# Shaping a Minibinder Against a Bacterial Rieske Protein

The starting design is a 68-residue minibinder that rests two helices and their connecting loop against its target, a bacterial Rieske domain-containing protein.

Target: MGIKSSKRNFFQRILGLPVTSEPKDSNCWSYSGGKLVLDLNKAPELKKPGGAIRLEGKDLPERILVFFGEDKKYHVFRNRCSHVGHRRLDPVPGTNTVQCCSVSKSTYDFSGNKIYGPAPHPVIKYDVTVDGDKLSAKIS

Starting design: GSLRERLEHQLRMVKRYIRALRQERHESRNMENAGSPDMQRHIRELSGMIRGFMRMKMMLQMMLRMLN

This is the structural model for those sequences.
């Protein structure tokens, strides 16, 4: 019987809840003129591989996922799985993948291509520029 | 709290899980790719989870009746 199992995010998956949080310091990022800009000094969540934040609001046209991958690179994804419900994504620690937070576990590589699960399409990835402590990405 | 309160809380959560899983299964069956092998596997997995929680629901309901 798996209902009382200690699978830590199983019940969150049933309810479609991501583990990635918004940044503690909302001043770490801004969006204007179609461009996302993030001050890495104000986003300690991104200092370690597997660290991630989700960005929403401030006139962003889409939900955004920003993470520092196990490949030691920063990645910016449209935070929207292509499976029904269009749930948020989380990076999977110890892998080079991001995964839908639902029970579907639709899984994508760091190029945004689906590698597992029922999702019908790739997810959108934005090109990242890093200059010192400044991360930027053209969203629209 | 009491054993009754704990069982009632568990029953409410199990009902919530069943409702969420049934909704995702319904939506999955209505997707354009519903016939794909990956989606059919997902639908089968959802059905299995729903059956498991339905058995837990019935067990919790029986236990609550036995407390009266």
């Amino acid at each position: 019987m798996g209902i009382k199992s200690s699978k830590r995010n199983f019940f969150q998956r049933i309810l479609g809840l991501p583990v990635t949080s918004e940044p503690k310091d909302s001043n770490c990022w801004s969006y204007s003129g179609g461009k996302l800009v993030l001050d890495l000094n104000k986003a300690p969540e991104l200092k370690k591989p597997g660290g991630a934040i989700r960005l929403e609001g401030k006139d962003l046209p889409e939900r955004i996922l920003v993470f520092f991958g196990e490949d030691k690179k920063y990645h910016v994804f449209r935070n929207r799985c292509s499976h029904v419900g269009h749930r948020r994504l989380d990076p999977v620690p110890g892998t080079n993948t991001v995964q839908c937070c639902s029970v579907s576990k639709s899984t994508y590589d760091f190029s945004g291509n689906k590698i597992y699960g029922p999702a019908p399409h790739p997810v959108i990835k934005y090109d990242v520029t890093v200059d010192g402590d400044k991360l930027s990405a053209k969203i629209s | 709290g009491s054993l009754r309160e704990r069982l009632e809380h568990q029953l409410r959560m199990v009902k919530r899980y069943i409702r969420a899983l049934r909704q995702e299964r319904h939506e999955s069956r209505n997707m354009e790719n519903a016939g794909s092998p990956d989606m059919q596997r997902h639908i089968r997995e959802l059905s299995g989870m729903i059956r498991g929680f339905m058995r837990m629901k019935m067990m919790l309901q029986m236990m609550l009746r036995m407390l009266n």

Both binder helices cover a hydrophobic, helical patch made of target Phe10, Phe11, Ile14 and Leu15. The remaining contacts fall on target loops around His83, Val103 and the stretch from Lys114 to Pro120. All structures and binding effects here are computed, and none has been checked by experiment. Each design mutates the template, meaning the best design so far.

## Along the target's loops

Problem 1. Binder Glu27, in helix 1, lies against target Val84. What follows from mutating glutamate 27 to aspartate?

Solution. The design is about level with the template by the score and is not kept. Aspartate still reaches Val84, so the extra length seems unnecessary.

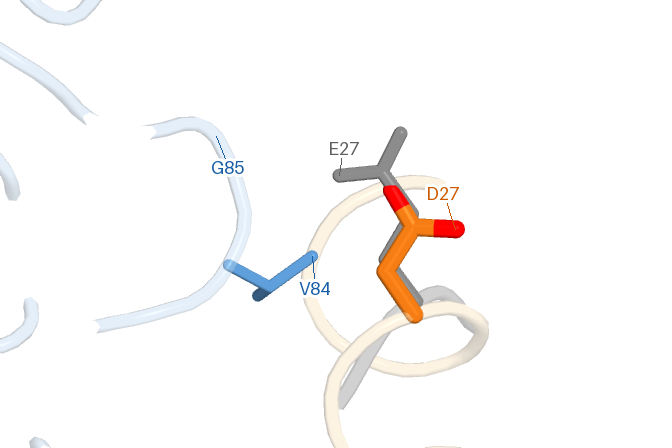
Glutamate 27 to aspartate, with the old side chain in gray, the new in orange, and target Val84 and Gly85 in blue. Here and below, any dashes link polar atoms that lie close in one sampled model; a bond that most other predictions lack is treated as absent in the text.

Problem 2. Binder Leu21 touches target Ile14 and Val103, Glu27 meets Val84, and Asn33 and Arg41 hydrogen-bond to the Pro118 backbone and Tyr116, respectively. What about leucine 21 to phenylalanine, glutamate 27 to aspartate, asparagine 33 to serine and arginine 41 to isoleucine?

Solution. By the score, this design is far inferior. It cannot be placed reliably on the target, so its contacts are unknown. Crowding at position 21 or lost hydrogen bonds may contribute.

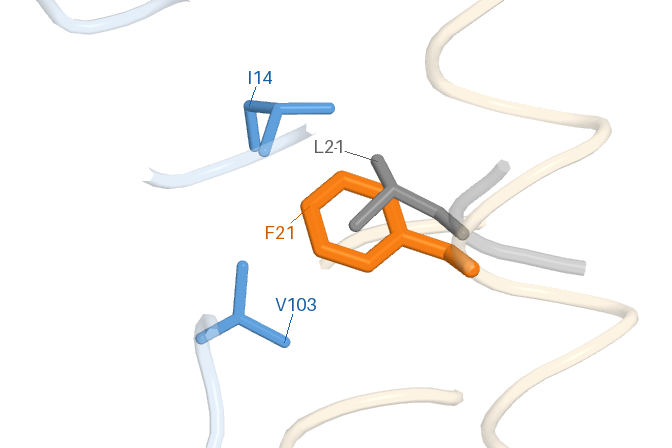
Leucine 21 to phenylalanine, beside target Ile14 and Val103.

Problem 3. Binder Glu24 hydrogen-bonds to target His83, Met31 rests on Val84 and Pro120, Leu46 grazes Val103, and Glu45 has no steady partner. How does the binder fare with glutamate 24, methionine 31 and leucine 46 each to tryptophan, plus glutamate 45 to threonine?

Solution. It is far inferior to the template. Trp24 trades the hydrogen bond for packing around target His83, Trp31 meets the same loop, and Trp46 covers Val103 and Ser104. Binder His42 and Met49 lose Val103, suggesting that the large rings displace existing packing.

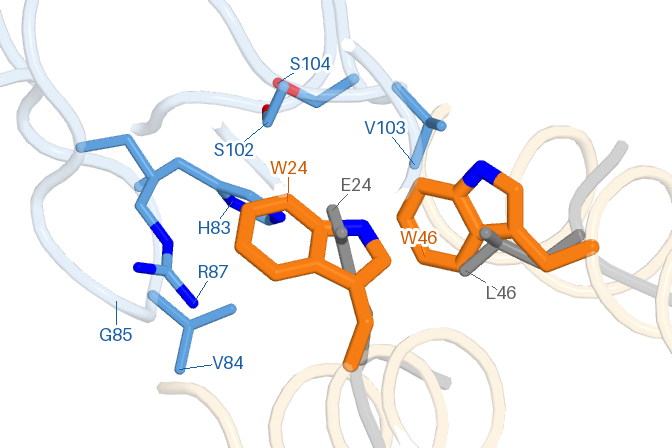
Glutamate 24 and leucine 46 to tryptophan, near target His83, Val84, Val103 and Ser104.

Problem 4. Binder Arg16 touches target Leu15, Glu27 meets Val84, Asp38 forms a salt bridge with Lys114, and Met49 spans Phe10 and Val103. What comes of arginine 16 to glutamate, with glutamate 27, aspartate 38 and methionine 49 each to leucine?

Solution. The score is essentially unchanged, and the template stays. Leu27 keeps Val84 and Leu49 keeps Phe10, while Glu16 and Leu38 only brush the target. The salt bridge and binder Glu24's hydrogen bond vanish, and Met31 gains target His83. The losses may be minor or offset.

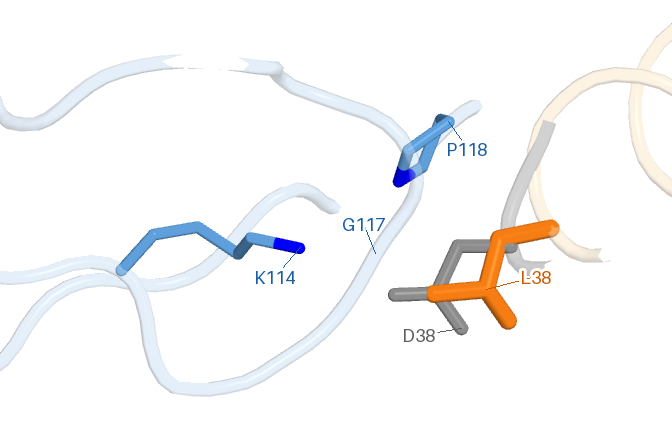
Aspartate 38 to leucine, with target Lys114, Gly117 and Pro118.

Problem 5. In helix 2, binder His42 sits among target Val103, Ser104 and Pro118. What does histidine 42 to phenylalanine do?

Solution. The design roughly ties with the template and is set aside. Phenylalanine keeps those neighbors and adds target His83, so either ring appears to fit.

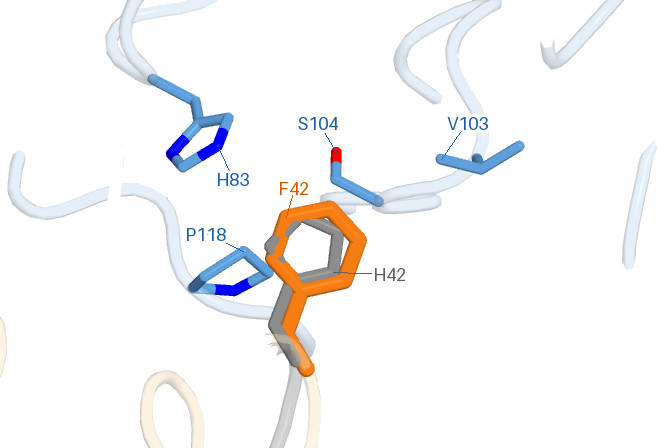
Histidine 42 to phenylalanine, among target His83, Val103, Ser104 and Pro118.

Problem 6. From the binder's loop, Met31 leans on target Val84 and Pro120. What is the effect of methionine 31 to alanine?

Solution. This design is superior by the score and becomes the template. Ala31 only grazes Val84, so added contact does not explain the gain. Perhaps a long, flexible side chain costs more to accommodate here than it returns.

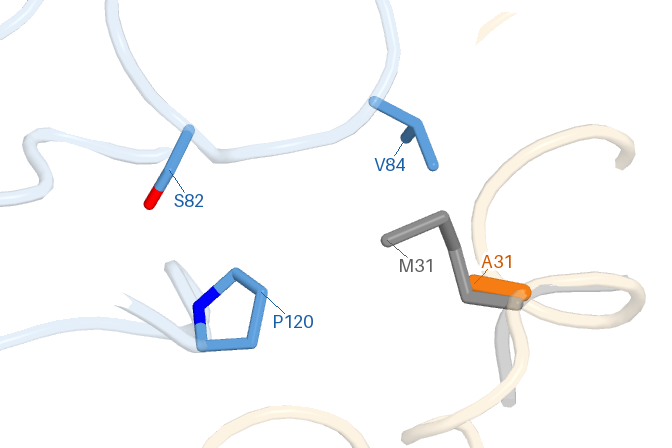
Methionine 31 to alanine, near target Ser82, Val84 and Pro120.

Problem 7. In this template, binder Arg41 just skims target Tyr116 and Gly117. How does arginine 41 to lysine compare?

Solution. Neither is superior by the score, so arginine stays. Lysine keeps the positive charge and a faint contact with Tyr116, consistent with a peripheral position.

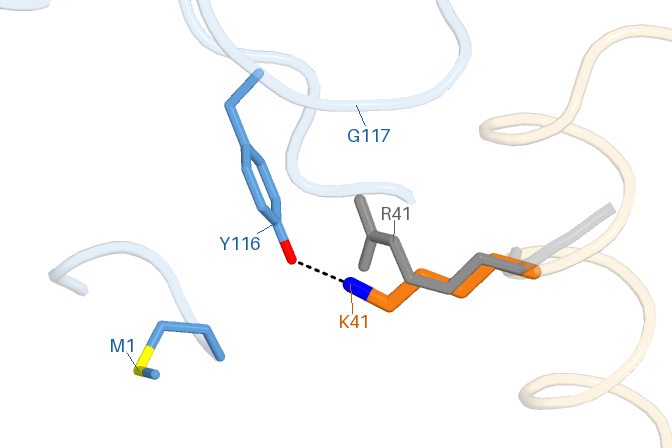
Arginine 41 to lysine, with target Met1, Tyr116 and Gly117.

## The hydrophobic patch and the interface rim

Problem 8. Binder Phe53, in helix 2, presses against target Phe10, Phe11 and Ile14. What follows from phenylalanine 53 to leucine?

Solution. The leucine design is superior by the score and is carried forward. Leu53 touches Phe11 and Ile14 only lightly, and binder Ala20 loses Ile14, but binder His42 gains a hydrogen bond to target His83. A smaller hydrophobic residue may let the helices settle into a position that permits this bond.

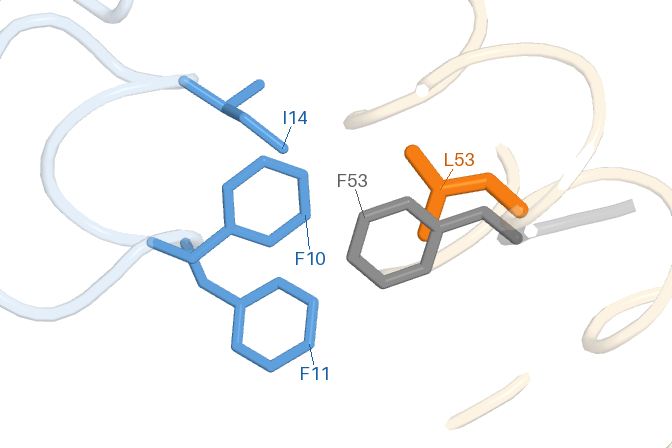
Phenylalanine 53 to leucine, beside target Phe10, Phe11 and Ile14.

Problem 9. Binder Leu53 brushes target Phe11 and Ile14, while His26, Glu45 and Met58 make no lasting contact. What about histidine 26 to phenylalanine, glutamate 45 to aspartate, leucine 53 to alanine and methionine 58 to arginine?

Solution. The combination is far inferior by the score. None of the new residues holds the target. Binder Tyr17 loses Phe11 and Leu15, Arg16 loses Leu15, and Met13 picks up Phe10 and Phe11. Alanine may be too small to support the patch, though its effect is not isolated.

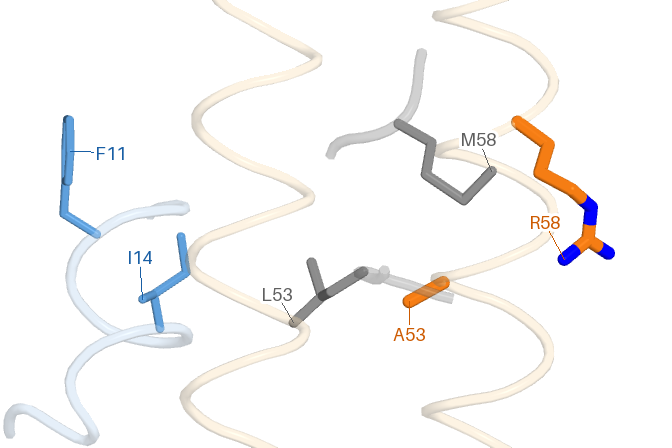
Leucine 53 to alanine and methionine 58 to arginine, with target Phe11 and Ile14.

Problem 10. Binder Arg41 lightly touches target Tyr116. What does arginine 41 to alanine do?

Solution. The score hardly moves, and the template stands. Ala41 has no steady contact, suggesting that the long side chain contributes little.

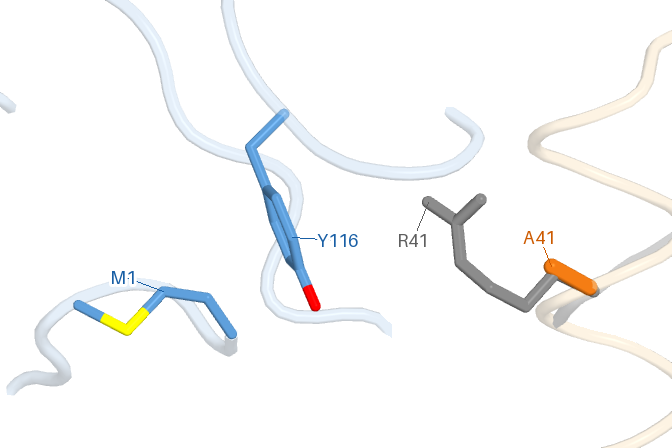
Arginine 41 to alanine, with target Met1 and Tyr116.

Problem 11. Binder Glu27 meets target Val84, Asp38 pairs with Lys114, Met39 lies on His83 and Pro118, and Met49 covers Phe10 and Val103. What comes of glutamate 27 to isoleucine, aspartate 38 to methionine, methionine 39 to phenylalanine and methionine 49 to arginine?

Solution. The result is far inferior by the score. No dependable bound arrangement emerges. A charge on hydrophobic surface at position 49, or a rigid ring at 39, could be responsible.

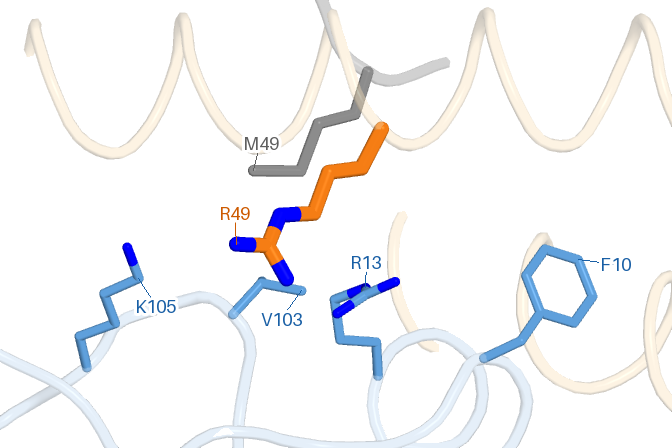
Methionine 49 to arginine, near target Phe10, Arg13, Val103 and Lys105.

Problem 12. Binder Asp38 makes its salt bridge with target Lys114 and rests on Gly117. How does aspartate 38 to arginine fare?

Solution. It is comparable by the score and is not adopted. Arg38 retains Gly117 but puts a positive charge near Lys114. Tolerance of this reversal suggests that the salt bridge matters little, perhaps because water screens it.

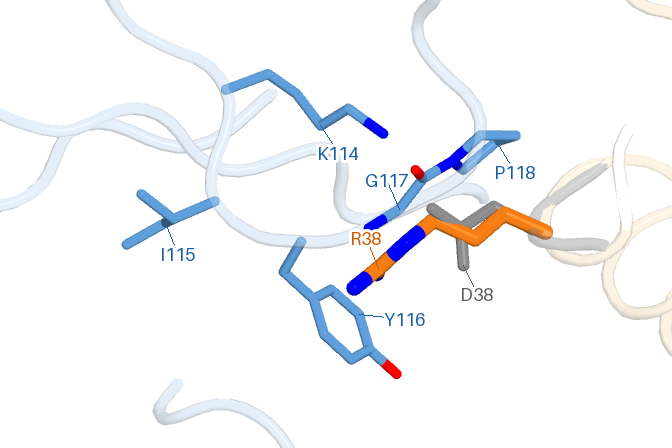
Aspartate 38 to arginine, beside target Lys114 through Pro118.

Problem 13. Asn68, at the binder's C-terminus, has no regular target partner. What about asparagine 68 to glutamine?

Solution. Design and template are about equal by the score, so asparagine remains. The longer amide also stays off the target, which probably explains the tie.

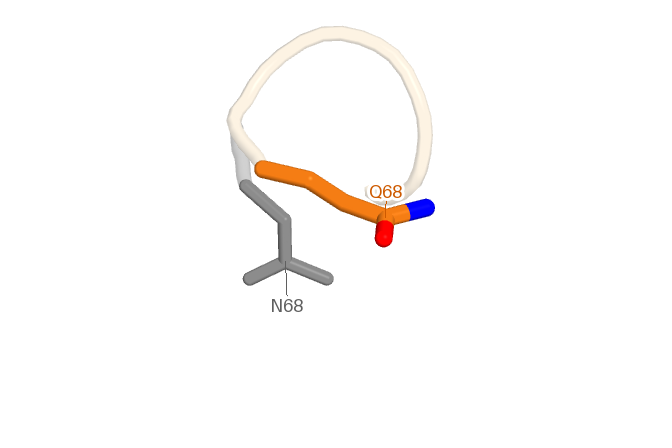
Asparagine 68 to glutamine, with no target residue close enough to draw.

## Helix 1 and the surroundings of target His83

Problem 14. Binder Gln23 lies in helix 1 without a steady target contact. What follows from glutamine 23 to arginine?

Solution. The score shows no real difference, and the template is retained. Arginine apparently finds no partner for its charge on the target.

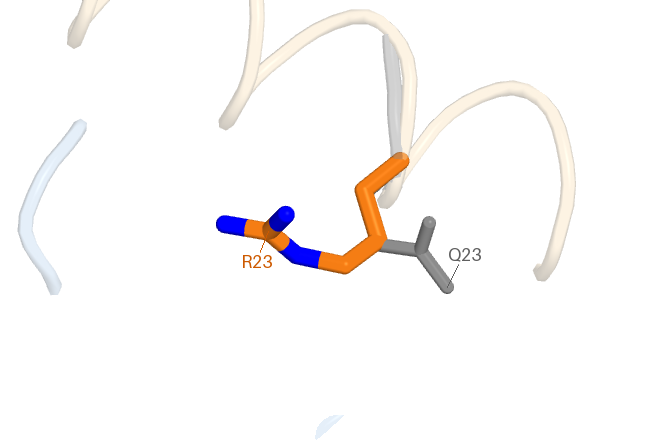
Glutamine 23 to arginine, with no target residue within drawing range.

Problem 15. Binder Tyr17 covers target Phe11, Ile14 and Leu15, Leu21 bridges Ile14 and Val103, Glu24 bonds to His83, and Ser28 skims His83 and Val84. What happens with tyrosine 17 to threonine, leucine 21 to valine, glutamate 24 to leucine and serine 28 to glycine?

Solution. This design is inferior by the score. Thr17 shifts to target Phe10 and Phe11, Val21 reaches only Ile14, and His83 loses its hydrogen bonds from binder positions 24 and 42. Thinner packing and lost polar partners may share the blame.

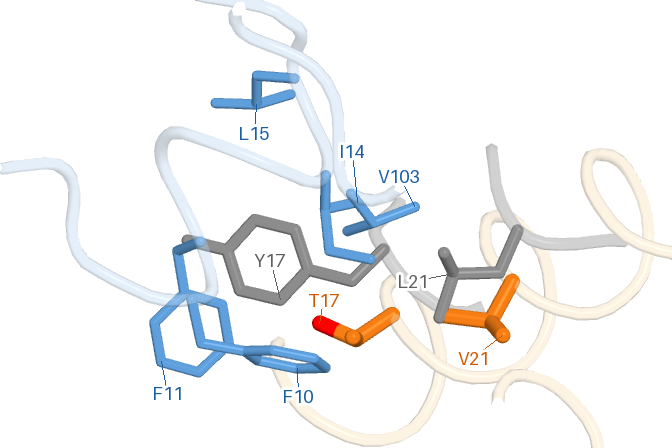
Tyrosine 17 to threonine and leucine 21 to valine, with target Phe10, Phe11, Ile14, Leu15 and Val103.

Problem 16. Binder Tyr17 and Leu53 face the hydrophobic patch, Glu27 touches target Val84, and Asn33 bonds to the Pro118 backbone. What about tyrosine 17 to tryptophan, glutamate 27 to lysine, asparagine 33 to arginine and leucine 53 to arginine?

Solution. By the score, the design is far inferior. Trp17 misses target Leu15, Arg33 loses the backbone bond, and Arg53 lies against Phe10. Binder His42 loses its bond to His83, although Arg41 gains one to the target's Met1 backbone. Charge on the patch and the lost bonds are plausible causes.

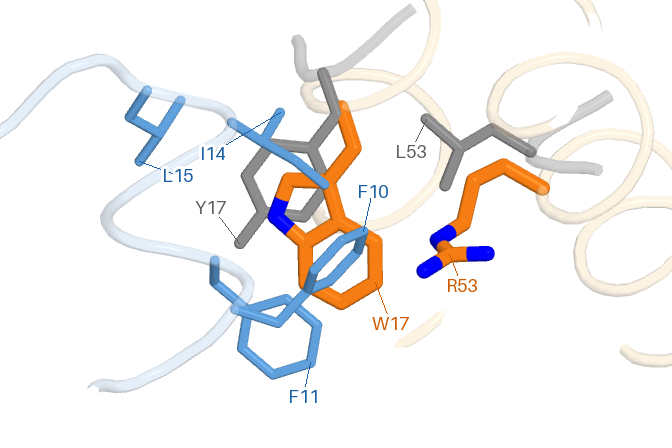
Tyrosine 17 to tryptophan and leucine 53 to arginine, near target Phe10, Phe11, Ile14 and Leu15.

Problem 17. Binder Met39, in helix 2, nestles against target His83 and Pro118. What is the effect of methionine 39 to isoleucine?

Solution. Isoleucine is inferior by the score. It keeps both neighbors, but binder His42 no longer hydrogen-bonds to His83. Branching near the backbone may disturb a geometry that flexible methionine allows.

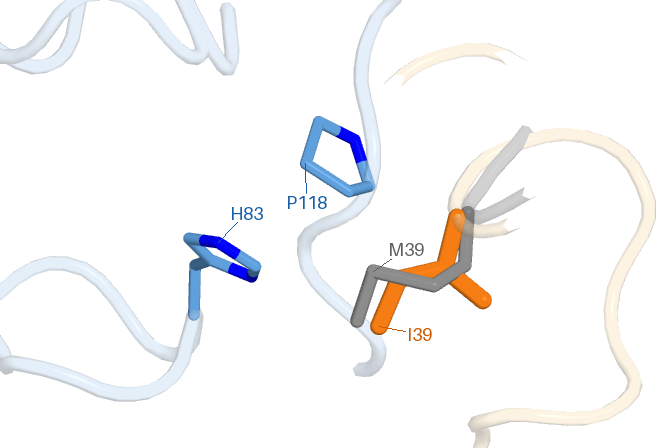
Methionine 39 to isoleucine, beside target His83 and Pro118.

Problem 18. Binder Glu24 bonds to target His83, Arg41 grazes Tyr116, and His26 and Met59 lack steady contacts. What comes of glutamate 24 to aspartate, histidine 26 to phenylalanine, arginine 41 to lysine and methionine 59 to arginine?

Solution. The design is superior by the score, and all four mutations are kept. Asp24 preserves the hydrogen bond, Lys41 grazes Tyr116, and Phe26 and Arg59 find no steady partner. These contacts do not explain the gain. A shorter acid might hold the bond with less flexibility, but no single mutation can be credited.

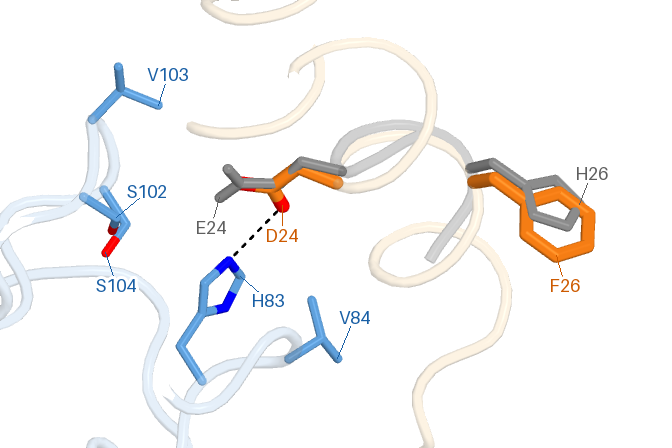
Glutamate 24 to aspartate and histidine 26 to phenylalanine, with target His83, Val84 and Val103.

## The whole interface

Design 18 is the best overall, far superior to the start by the score, with a confidently predicted interface. It carries Asp24, Phe26, Ala31, Lys41, Leu53 and Arg59.

Final design: GSLRERLEHQLRMVKRYIRALRQDRFESRNAENAGSPDMQKHIRELSGMIRGLMRMKMRLQMMLRMLN

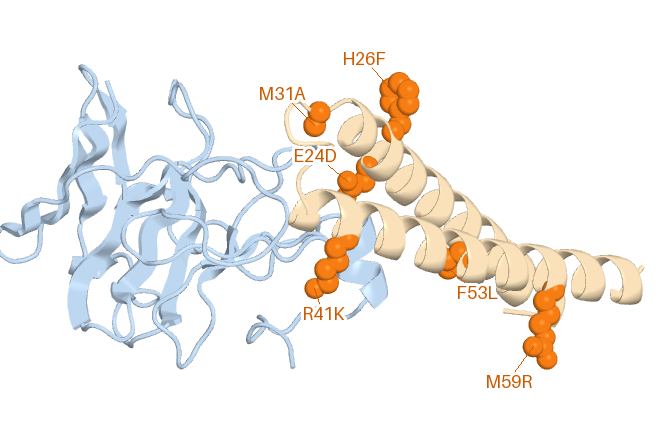
The final complex, with the target in pale blue, the binder in pale orange and side chains that differ from the start as orange spheres.

The predictions favor hydrophobic cover for the target's helical patch and Val103, supplied by binder Tyr17, Leu21 and Met49, with a medium-sized leucine at 53. Around target His83, they favor hydrogen bonds from an acid at binder position 24 and histidine at 42, with flexible methionine at 39. In the binder's loop, they favor small alanine at 31 and retain Asn33 against the target's Pro118 backbone. Binder positions 27, 38 and 41 appear more permissive.

The predictions disfavor isoleucine at 39. With less certainty, since these mutations occur only in combinations, they also argue against crowding the target's loops with large rings, shrinking positions 17 and 21, trimming 53 to alanine, or placing arginine at 49 or 53.